User: A lone phenylalanine beside a cluster of arginines marks this site on phosphoenolpyruvate--glycerone phosphotransferase from Oscillospiraceae. What does a nanobody need to bind there?

Target: MELTKENAQSFLLYLCEEMPKQEKRFCELDSVVGDGDHGVTITRGFTAAKEAVSSCNGTPEDLFAEMGDAMMAAMGGAIGPIYGTLFRAFSQAVSGKSRLSTEGLGDMFQQGLEEIKMVANVKEGQKTLVDALSPASAALRESAEKGFSPAEAMRQAACAAEEGAQATANMIARKGRARFLGEKSLGHQDAGATSLAELVRLMAEFLENQEGISI

Starting nanobody: QVQLVESGGSLVQPGGSLRLSCAASGRFFSFFDMGWFRQAPGKEREFVAAISSSGGSTNYADSAKGRFTLSRDNTKNTVYLQMNSLKPDDTAVYYCAADVWLFDEDYREIDEYWGQGTQVTVSS

Predicted structure:
């Protein structure tokens, strides 16, 4: 992935344009085990990020940091700091680089995962977005070892994130509003894991279009 | 890690005012929702007030509404609880807490960071 200001900006704006289109889907998932507002929160965060990224005249590092800061400021609950942490980790990972290799993508996701686990005090298996992000990070690392291109690797991460999100239906929630449902949270996908998986899918779609890879 | 240090607890007369501070160490202060809780002698710890990481949302226990004001300064890594019109029933140890899940969990389950507490005593 090229790390020009224009390409990094296009990448982030693509995510900001596409994520709100899933608002209804995310709210429907959240209405079963939460308060039904996850999609609204996602839309608010990515709308604020769109404005911040559009207005930023800085480096790719600055663009990713502005996105994270805007999302954190606009989103309530733990999802704000979690997305803020994710994009701040991405900002650090792109600092001073002209491109991201597949290995660089893997390192970027692993750093984001580790920092989220520390800030939000979460582990895999607790029915959070970490249950999608962790498989995605592992898939990127494996893809780097196999010599996959960035687009091929991100597609593998998107598949792994989707599988991770689906697996949350078999978990009892240990964090957030859903933790008070106990066993009643079983049978329902975590909305945060699902939206994170959609984000990774959109990243894969963007990179595939850049590499000329068609579905 | 985050370490939290409360200060400002004192003896005051009924009707008086007091400002509590909670200073946080570490680089993640701006990521945390912050809350104040209190524990009176012989009682369970109870929620007083919470402020979101951005400062855009606040919530107060019924006993605090209209009398207490919660604010935060992310440049100083500090949260402030301004307590006005204090009553003897406000006598407690006041604890600061940091948790990104605070609002999501309706202030009920704090598994994260706690301060050591500061004593507030309101006596005639």
């Amino acid at each position: 992935m090229e790390l020009t200001k224009e390409n990094a900006q296009s990448f982030l704006l693509y995510l900001c344009e596409e994520m709100p289109k899933q608002e209804k889907r995310f709210c429907e998932l959240d209405s079963v085990v939460g308060d039904g507002d996850h999609g609204v929160t996602i839309t608010r965060g990515f709308t604020a990020a769109k404005e911040a990224v559009s207005s930023c005249n800085g480096t790719p590092e600055d663009l990713f940091a502005e996105m994270g800061d805007a999302m954190m400021a606009a989103m309530g609950g733990a999802i704000g700091p979690i997305y803020g942490t994710l994009f701040r980790a991405f900002s650090q990972a792109v600092s001073g680089k002209s491109r991201l290799s597949t290995e660089g993508l893997g390192d970027m996701f692993q750093q984001g995962l580790e920092e989220i686990k520390m800030v939000a005090n979460v582990k895999e298996g607790q029915k959070t977005l970490v249950d999608a992000l962790s498989p995605a990070s592992a898939a990127l690392r494996e893809s780097a070892e196999k010599g996959f291109s960035p687009a091929e690797a991100m597609r593998q991460a998107a598949c792994a994130a989707e599988e991770g999100a689906q697996a949350t239906a078999n978990m009892i929630a240990r964090k957030g509003r859903a933790r008070f449902l106990g066993e009643k949270s079983l049978g329902h996908q975590d909305a945060g894991a699902t939206s994170l998986a959609e984000l990774v899918r959109l990243m894969a779609e963007f990179l595939e279009n850049q590499e000329g890879i068609s579905i | 890690q985050v370490q939290l240090v409360e200060s400002g607890g004192s003896l005051v007369q009924p009707g008086g005012s007091l400002r509590l501070s909670c200073a946080a160490s570490g680089r993640f202060f701006s990521f945390f929702d912050m809350g104040w809780f209190r524990q009176a002698p012989g009682k369970e710890r109870e929620f007083v007030a919470a402020i979101s990481s951005s400062g855009g949302s606040t919530n107060y226990a019924d006993s605090a509404k209209g009398r207490f004001t919660l604010s935060r300064d992310n440049t100083k890594n500090t949260v402030y609880l301004q307590m006005n019109s204090l009553k003897p029933d406000d006598t407690a140890v006041y604890y600061c807490a940091a948790d990104v899940w605070l609002f999501d969990e309706d202030y009920r389950e704090i598994d994260e960071y706690w301060g050591q507490g500061t004593q507030v005593t309101v006596s005639s």

Reply: All structures and outcomes here are computed predictions, so real binding may differ. Numbering is sequential along each chain. The nanobody's CDR3 lies against that phenylalanine, the target's F180, and its neighbors R177 and R179, while CDR1 covers a hydrophobic patch around target M72, P81 and V119. Each candidate is compared with the parent, the best design so far.

User: What does F103T do in CDR3?

Reply: It is predicted to bind far worse. The phenylalanine only grazes target R177, yet with threonine the nanobody cannot be placed reliably. The contacts don't explain so large a loss.

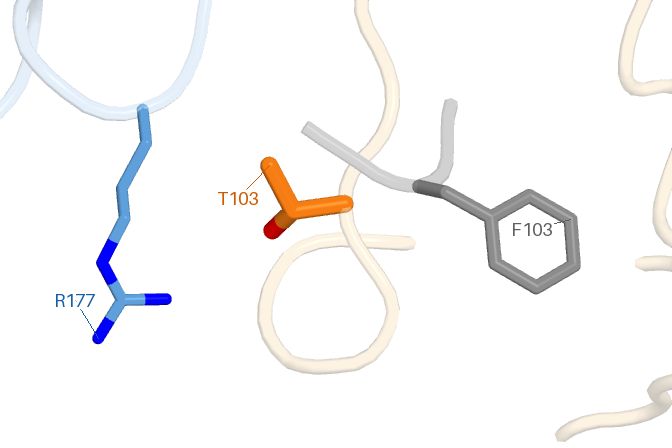
F103T beside target R177, with the old side chain gray, the new one orange and the target's residues blue. Here and below, any dashes link polar atoms that lie close in one sampled model; a bond that most other predictions lack is treated as absent in the text.

User: And R108K, in the same loop?

Reply: That mutation is predicted to be neutral, and the parent stays. Lysine rests against target F180 as arginine does, suggesting that either long, flexible, positive side chain suits the ring.

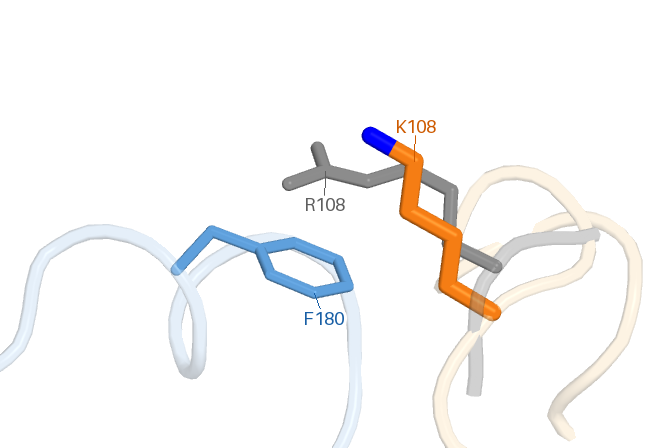
R108K with target F180.

User: How does D104T fare?

Reply: It ranks far worse. This CDR3 aspartate touches target G77 and hydrogen-bonds to the backbone of A78, while its own backbone bonds to that of R177. Threonine leaves the binding mode uncertain, perhaps because it cannot replace the carboxylate.

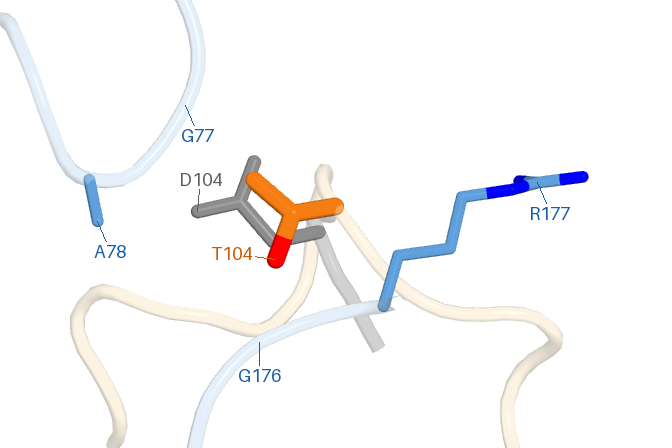
D104T among target G77, A78, G176 and R177.

User: What about R108W?

Reply: This candidate is predicted to bind much worse. Arginine's contact with target F180 gives way to a complex with no dependable arrangement. Since lysine is tolerated, the ring's bulk or the lost charge may be responsible.

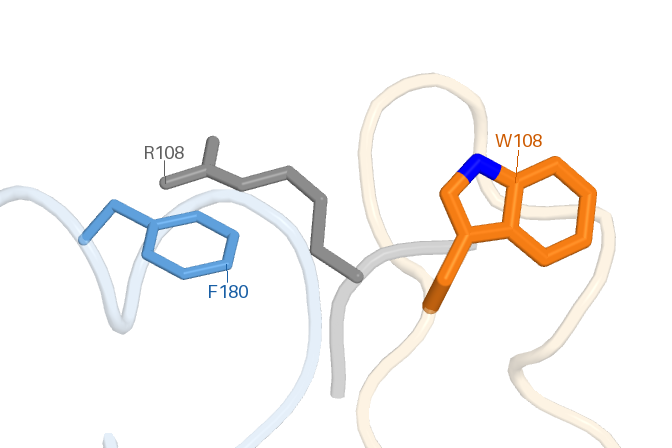
R108W next to target F180.

User: Does S54G in CDR2 change anything?

Reply: It ranks about the same and is not kept. Serine only brushes target A73, so there seems little to lose. Glycine makes no lasting contact, while binder D111 gains a salt bridge to target K175.

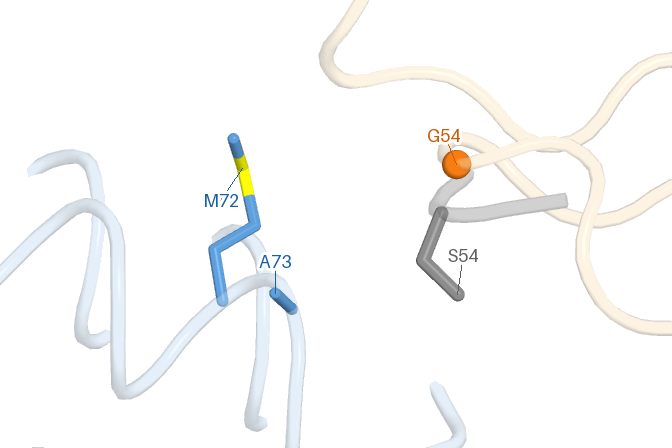
S54G near target M72 and A73.

User: What happens with D106I?

Reply: It is predicted to be highly damaging. This CDR3 aspartate forms a salt bridge with target R177, which isoleucine cannot do. Losing that charge pair may be why no reliable complex emerges.

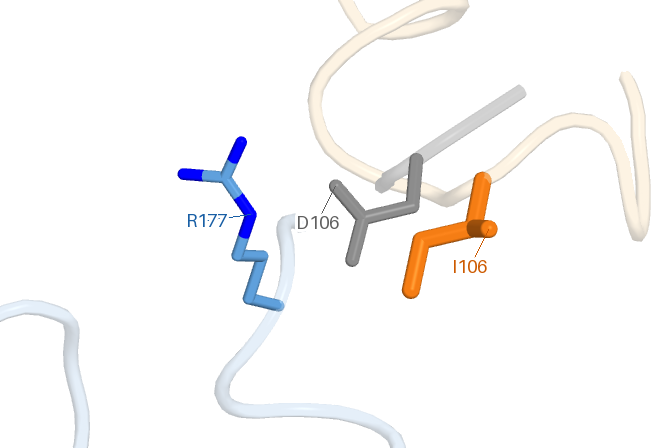
D106I with target R177.

User: And S30H in CDR1?

Reply: Histidine is predicted to be tolerated, with no gain, so serine stays. Serine has no consistent partner here, and histidine merely skims target M72. Binder F31 meanwhile loses contact with target T85.

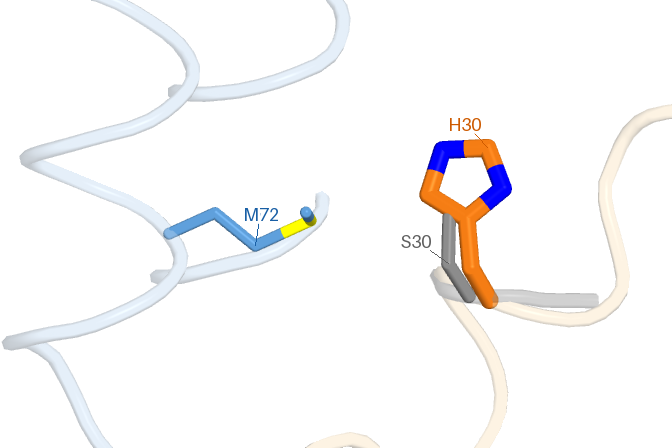
S30H beside target M72.

User: What does E105P do?

Reply: It ranks far worse. This CDR3 glutamate hydrogen-bonds to the backbone of target G176, forms a salt bridge with R179 and lies against F180. Proline removes the charge and constrains the loop, and either could explain why the nanobody's placement becomes uncertain.

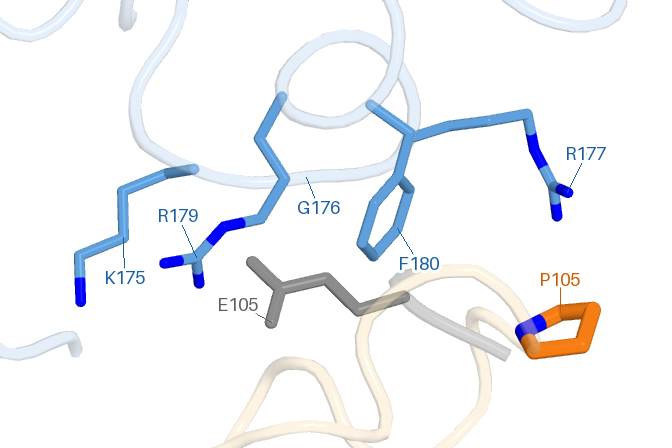
E105P laid onto the earlier design's pose, with target K175, G176, R177, R179 and F180.

User: And E105F?

Reply: Phenylalanine is predicted to be strongly deleterious, again without a trustworthy complex. A ring apparently cannot substitute for glutamate's polar bonds to target G176 and R179, even with F180 nearby.

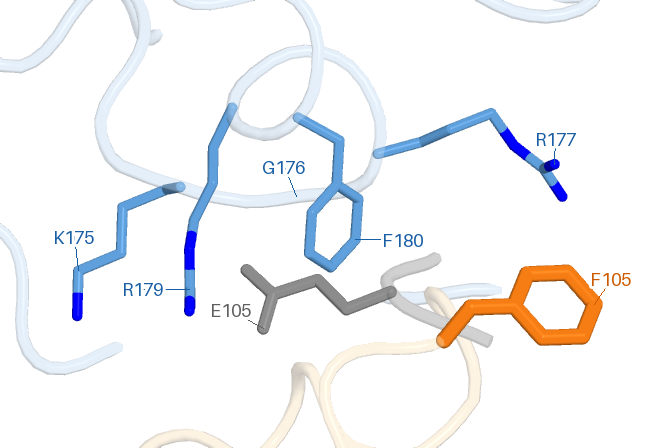
E105F among target K175, G176, R177, R179 and F180.

User: How about F31V in CDR1?

Reply: This candidate is predicted to bind better and becomes the parent. Valine keeps phenylalanine's contacts with target M72, P81 and V119, giving up T85. Binder F28 now reaches target E115, and binder S30 hydrogen-bonds to target R88. A smaller hydrophobic side chain may let the loop settle more closely.

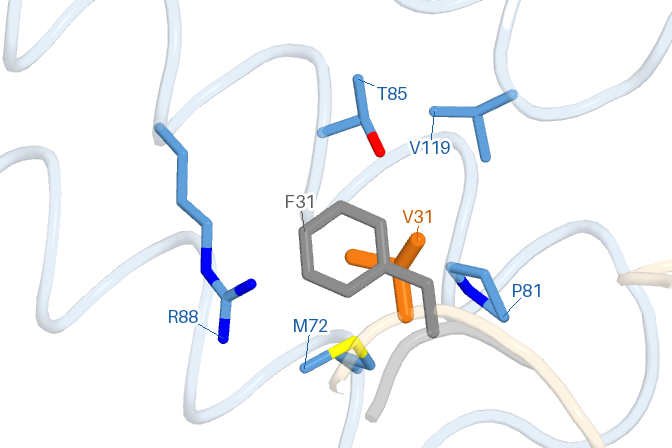
F31V with target M72, P81, T85, R88 and V119.

User: What does D104N do on that parent?

Reply: It ranks far worse. Asparagine still touches target G77 but loses the hydrogen bond to the A78 backbone. Binder E105 and E109 stop packing against target R179, and binder V31 leaves target P81. Since the amide is close to aspartate in size, the charge probably matters.

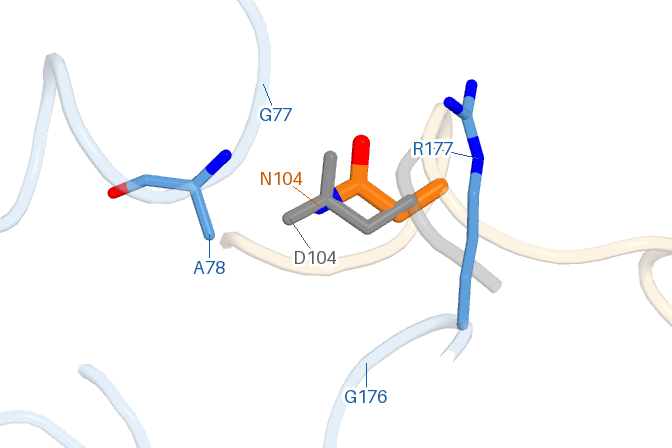
D104N among target G77, A78, G176 and R177.

User: And S30Y?

Reply: It is predicted to be neutral and is not carried forward. Tyrosine trades serine's hydrogen bond to target R88 for packing against M72, while binder V31 loses target P81. The changes may roughly cancel.

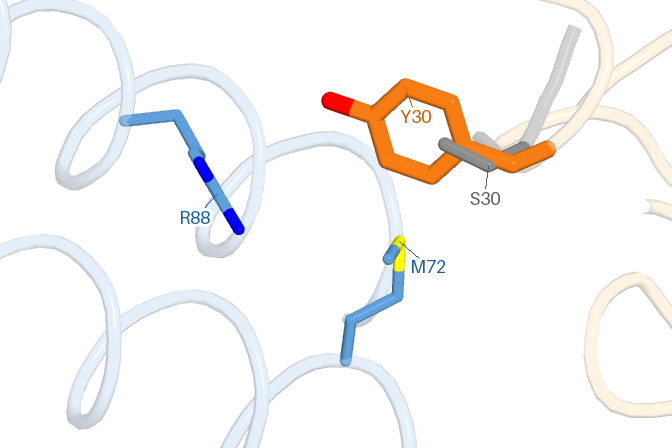
S30Y with target M72 and R88.

User: What about S53Y in CDR2?

Reply: This mutation is predicted to be beneficial and joins F31V in the parent. Serine scarcely reaches target M72 and P81, whereas tyrosine lies against both and G76, and hydrogen-bonds to the backbones of M72 and G76. Filling that space seems to outweigh the contacts lost between binder D104 and target G77, and between binder E109 and target F180.

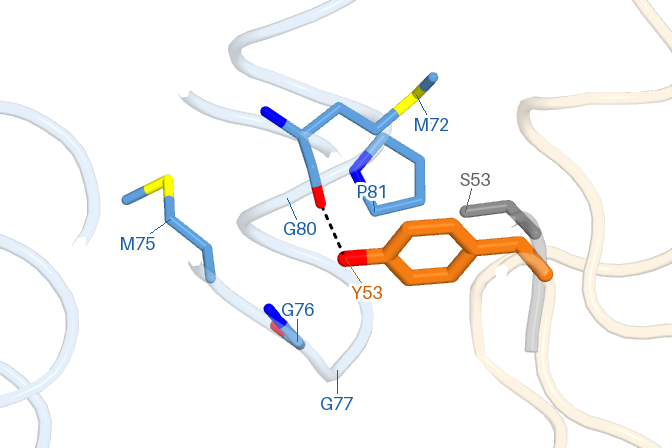
S53Y among target M72, M75, G76, G77, G80 and P81.

User: How does W101M in CDR3 fare?

Reply: It is predicted to bind far worse. Tryptophan nestles among target A78, I82, A120, V122, T128, K175 and G176, and hydrogen-bonds to the A120 backbone. Methionine retains only A78, and binder Y53 and E105 lose their bonds to target G76 and G176, respectively. The broad ring probably anchors the surrounding interface.

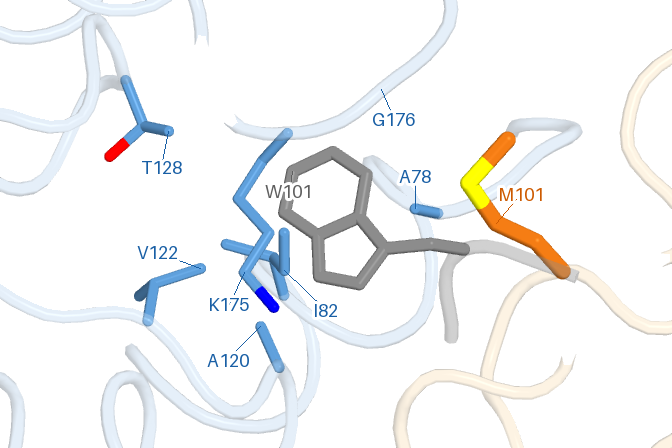
W101M with target A78, I82, A120, V122, T128, K175 and G176.

User: And D104E?

Reply: Glutamate ranks better and is carried forward. It preserves the hydrogen bond to target A78 and the contact with G176, though the backbone bond to R177 goes. Binder R27 gains a hydrogen bond to target Q92, and binder E112 stops packing against target N121. The contacts don't clearly explain the gain, but the same charge on a longer arm may fit more easily.

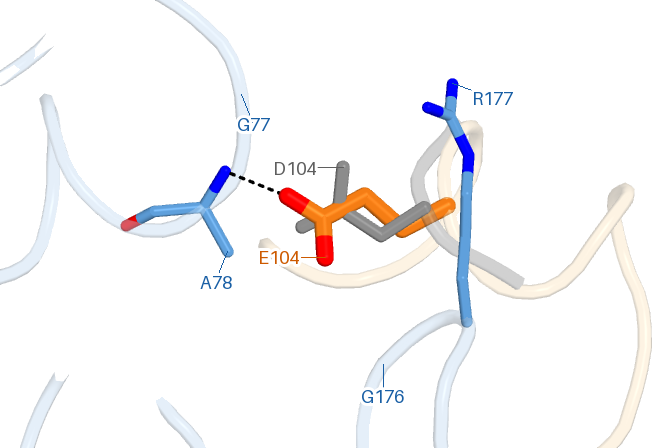
D104E among target G77, A78, G176 and R177.

User: What does E104Y do there?

Reply: It is predicted to be severely damaging. Tyrosine touches target G77, A78, G176 and R177 and gains a backbone hydrogen bond with R179, but the bond to A78 disappears. Binder E105 also loses its hold on target G176 and its packing against R179. The uncharged ring may crowd its neighbor.

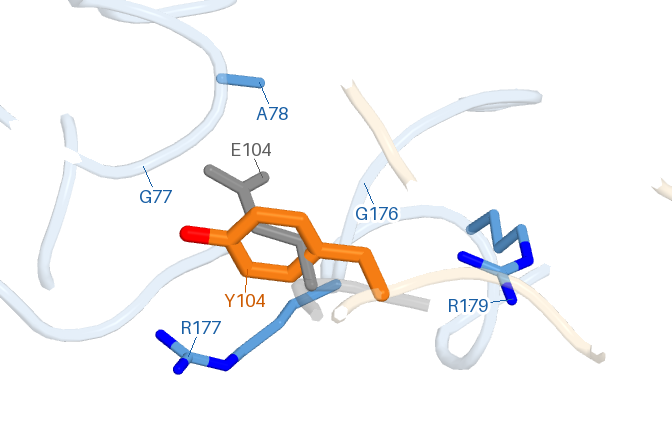
E104Y with target G77, A78, G176, R177 and R179.

User: And E105K?

Reply: This candidate ranks far worse. Lysine loses glutamate's bonds to target G176 and R179 and hardly meets R179 or F180. Binder R108 and E109 also stop packing against target F180 and R179, respectively. The arginine-rich surface likely repels a positive charge at this position.

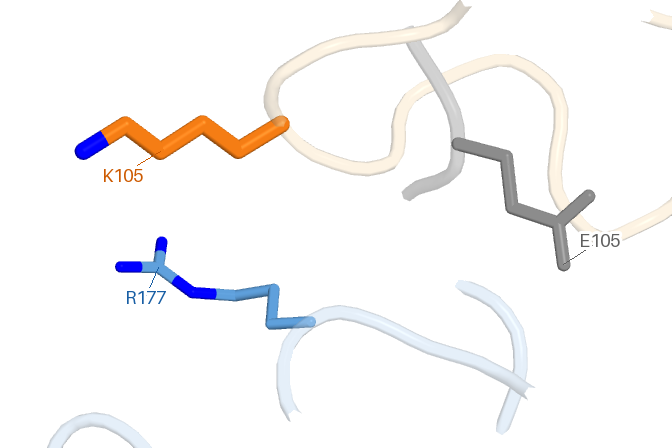
E105K near target R177, with the old binder laid onto the new pose.

User: What about V100P in CDR3?

Reply: Proline is predicted to be highly deleterious. It keeps valine's contacts with target P81 and A120 and adds V119, but binder E104 shifts its packing from target G176 to A78, and binder E109 no longer lies against target R179. Proline's rigid backbone may distort the loop.

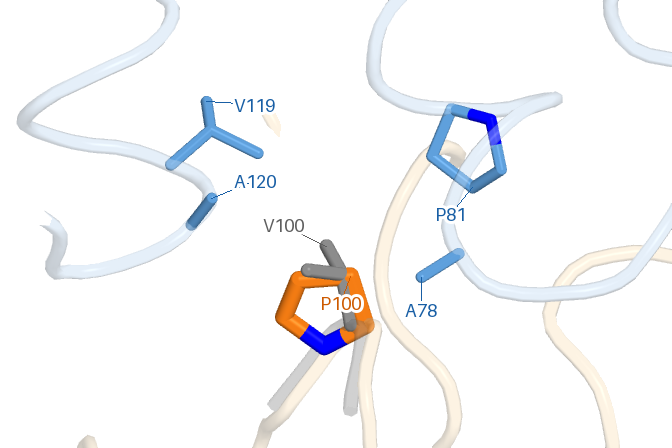
V100P with target A78, P81, V119 and A120.

User: Which design is best overall?

Reply: The one carrying F31V, S53Y and D104E. It is predicted to bind far better than the start, with a confidently modelled interface.

Final nanobody: QVQLVESGGSLVQPGGSLRLSCAASGRFFSVFDMGWFRQAPGKEREFVAAISYSGGSTNYADSAKGRFTLSRDNTKNTVYLQMNSLKPDDTAVYYCAADVWLFEEDYREIDEYWGQGTQVTVSS

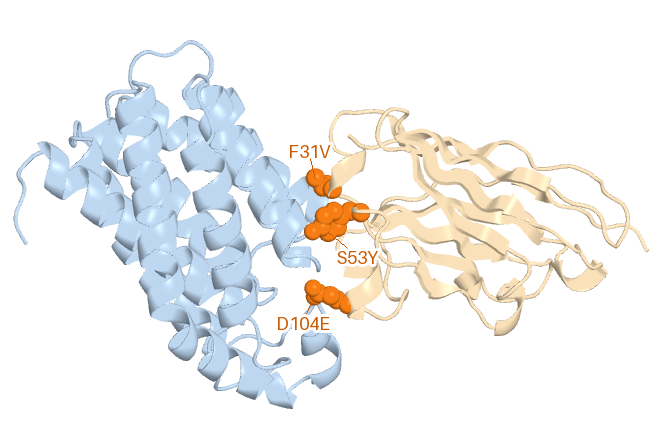
The whole final complex, with the target pale blue, the binder pale orange and the side chains that differ from the start as orange spheres.

User: So what does this target want from a binder?

Reply: The predictions favor a CDR3 with W101 filling the pocket between target A78, A120 and K175, and acidic side chains along the target's G176 to R179 stretch. Glutamate does best among the residues tried at binder 104 and 105, while arginine or lysine suits binder 108, against target F180. They also favor keeping binder V100, F103 and D106, although F103 and D106 make no steady contact in the final complex.

Around target M72 and P81, they favor a compact hydrophobic residue at binder 31 and a tyrosine at binder 53 that both packs and hydrogen-bonds. Binder 30 and 54 tolerate the changes tried. The predictions argue against removing the negative charges at binder 104 to 106, shrinking 101, placing a bulky ring at 108 or putting proline at 100 or 105.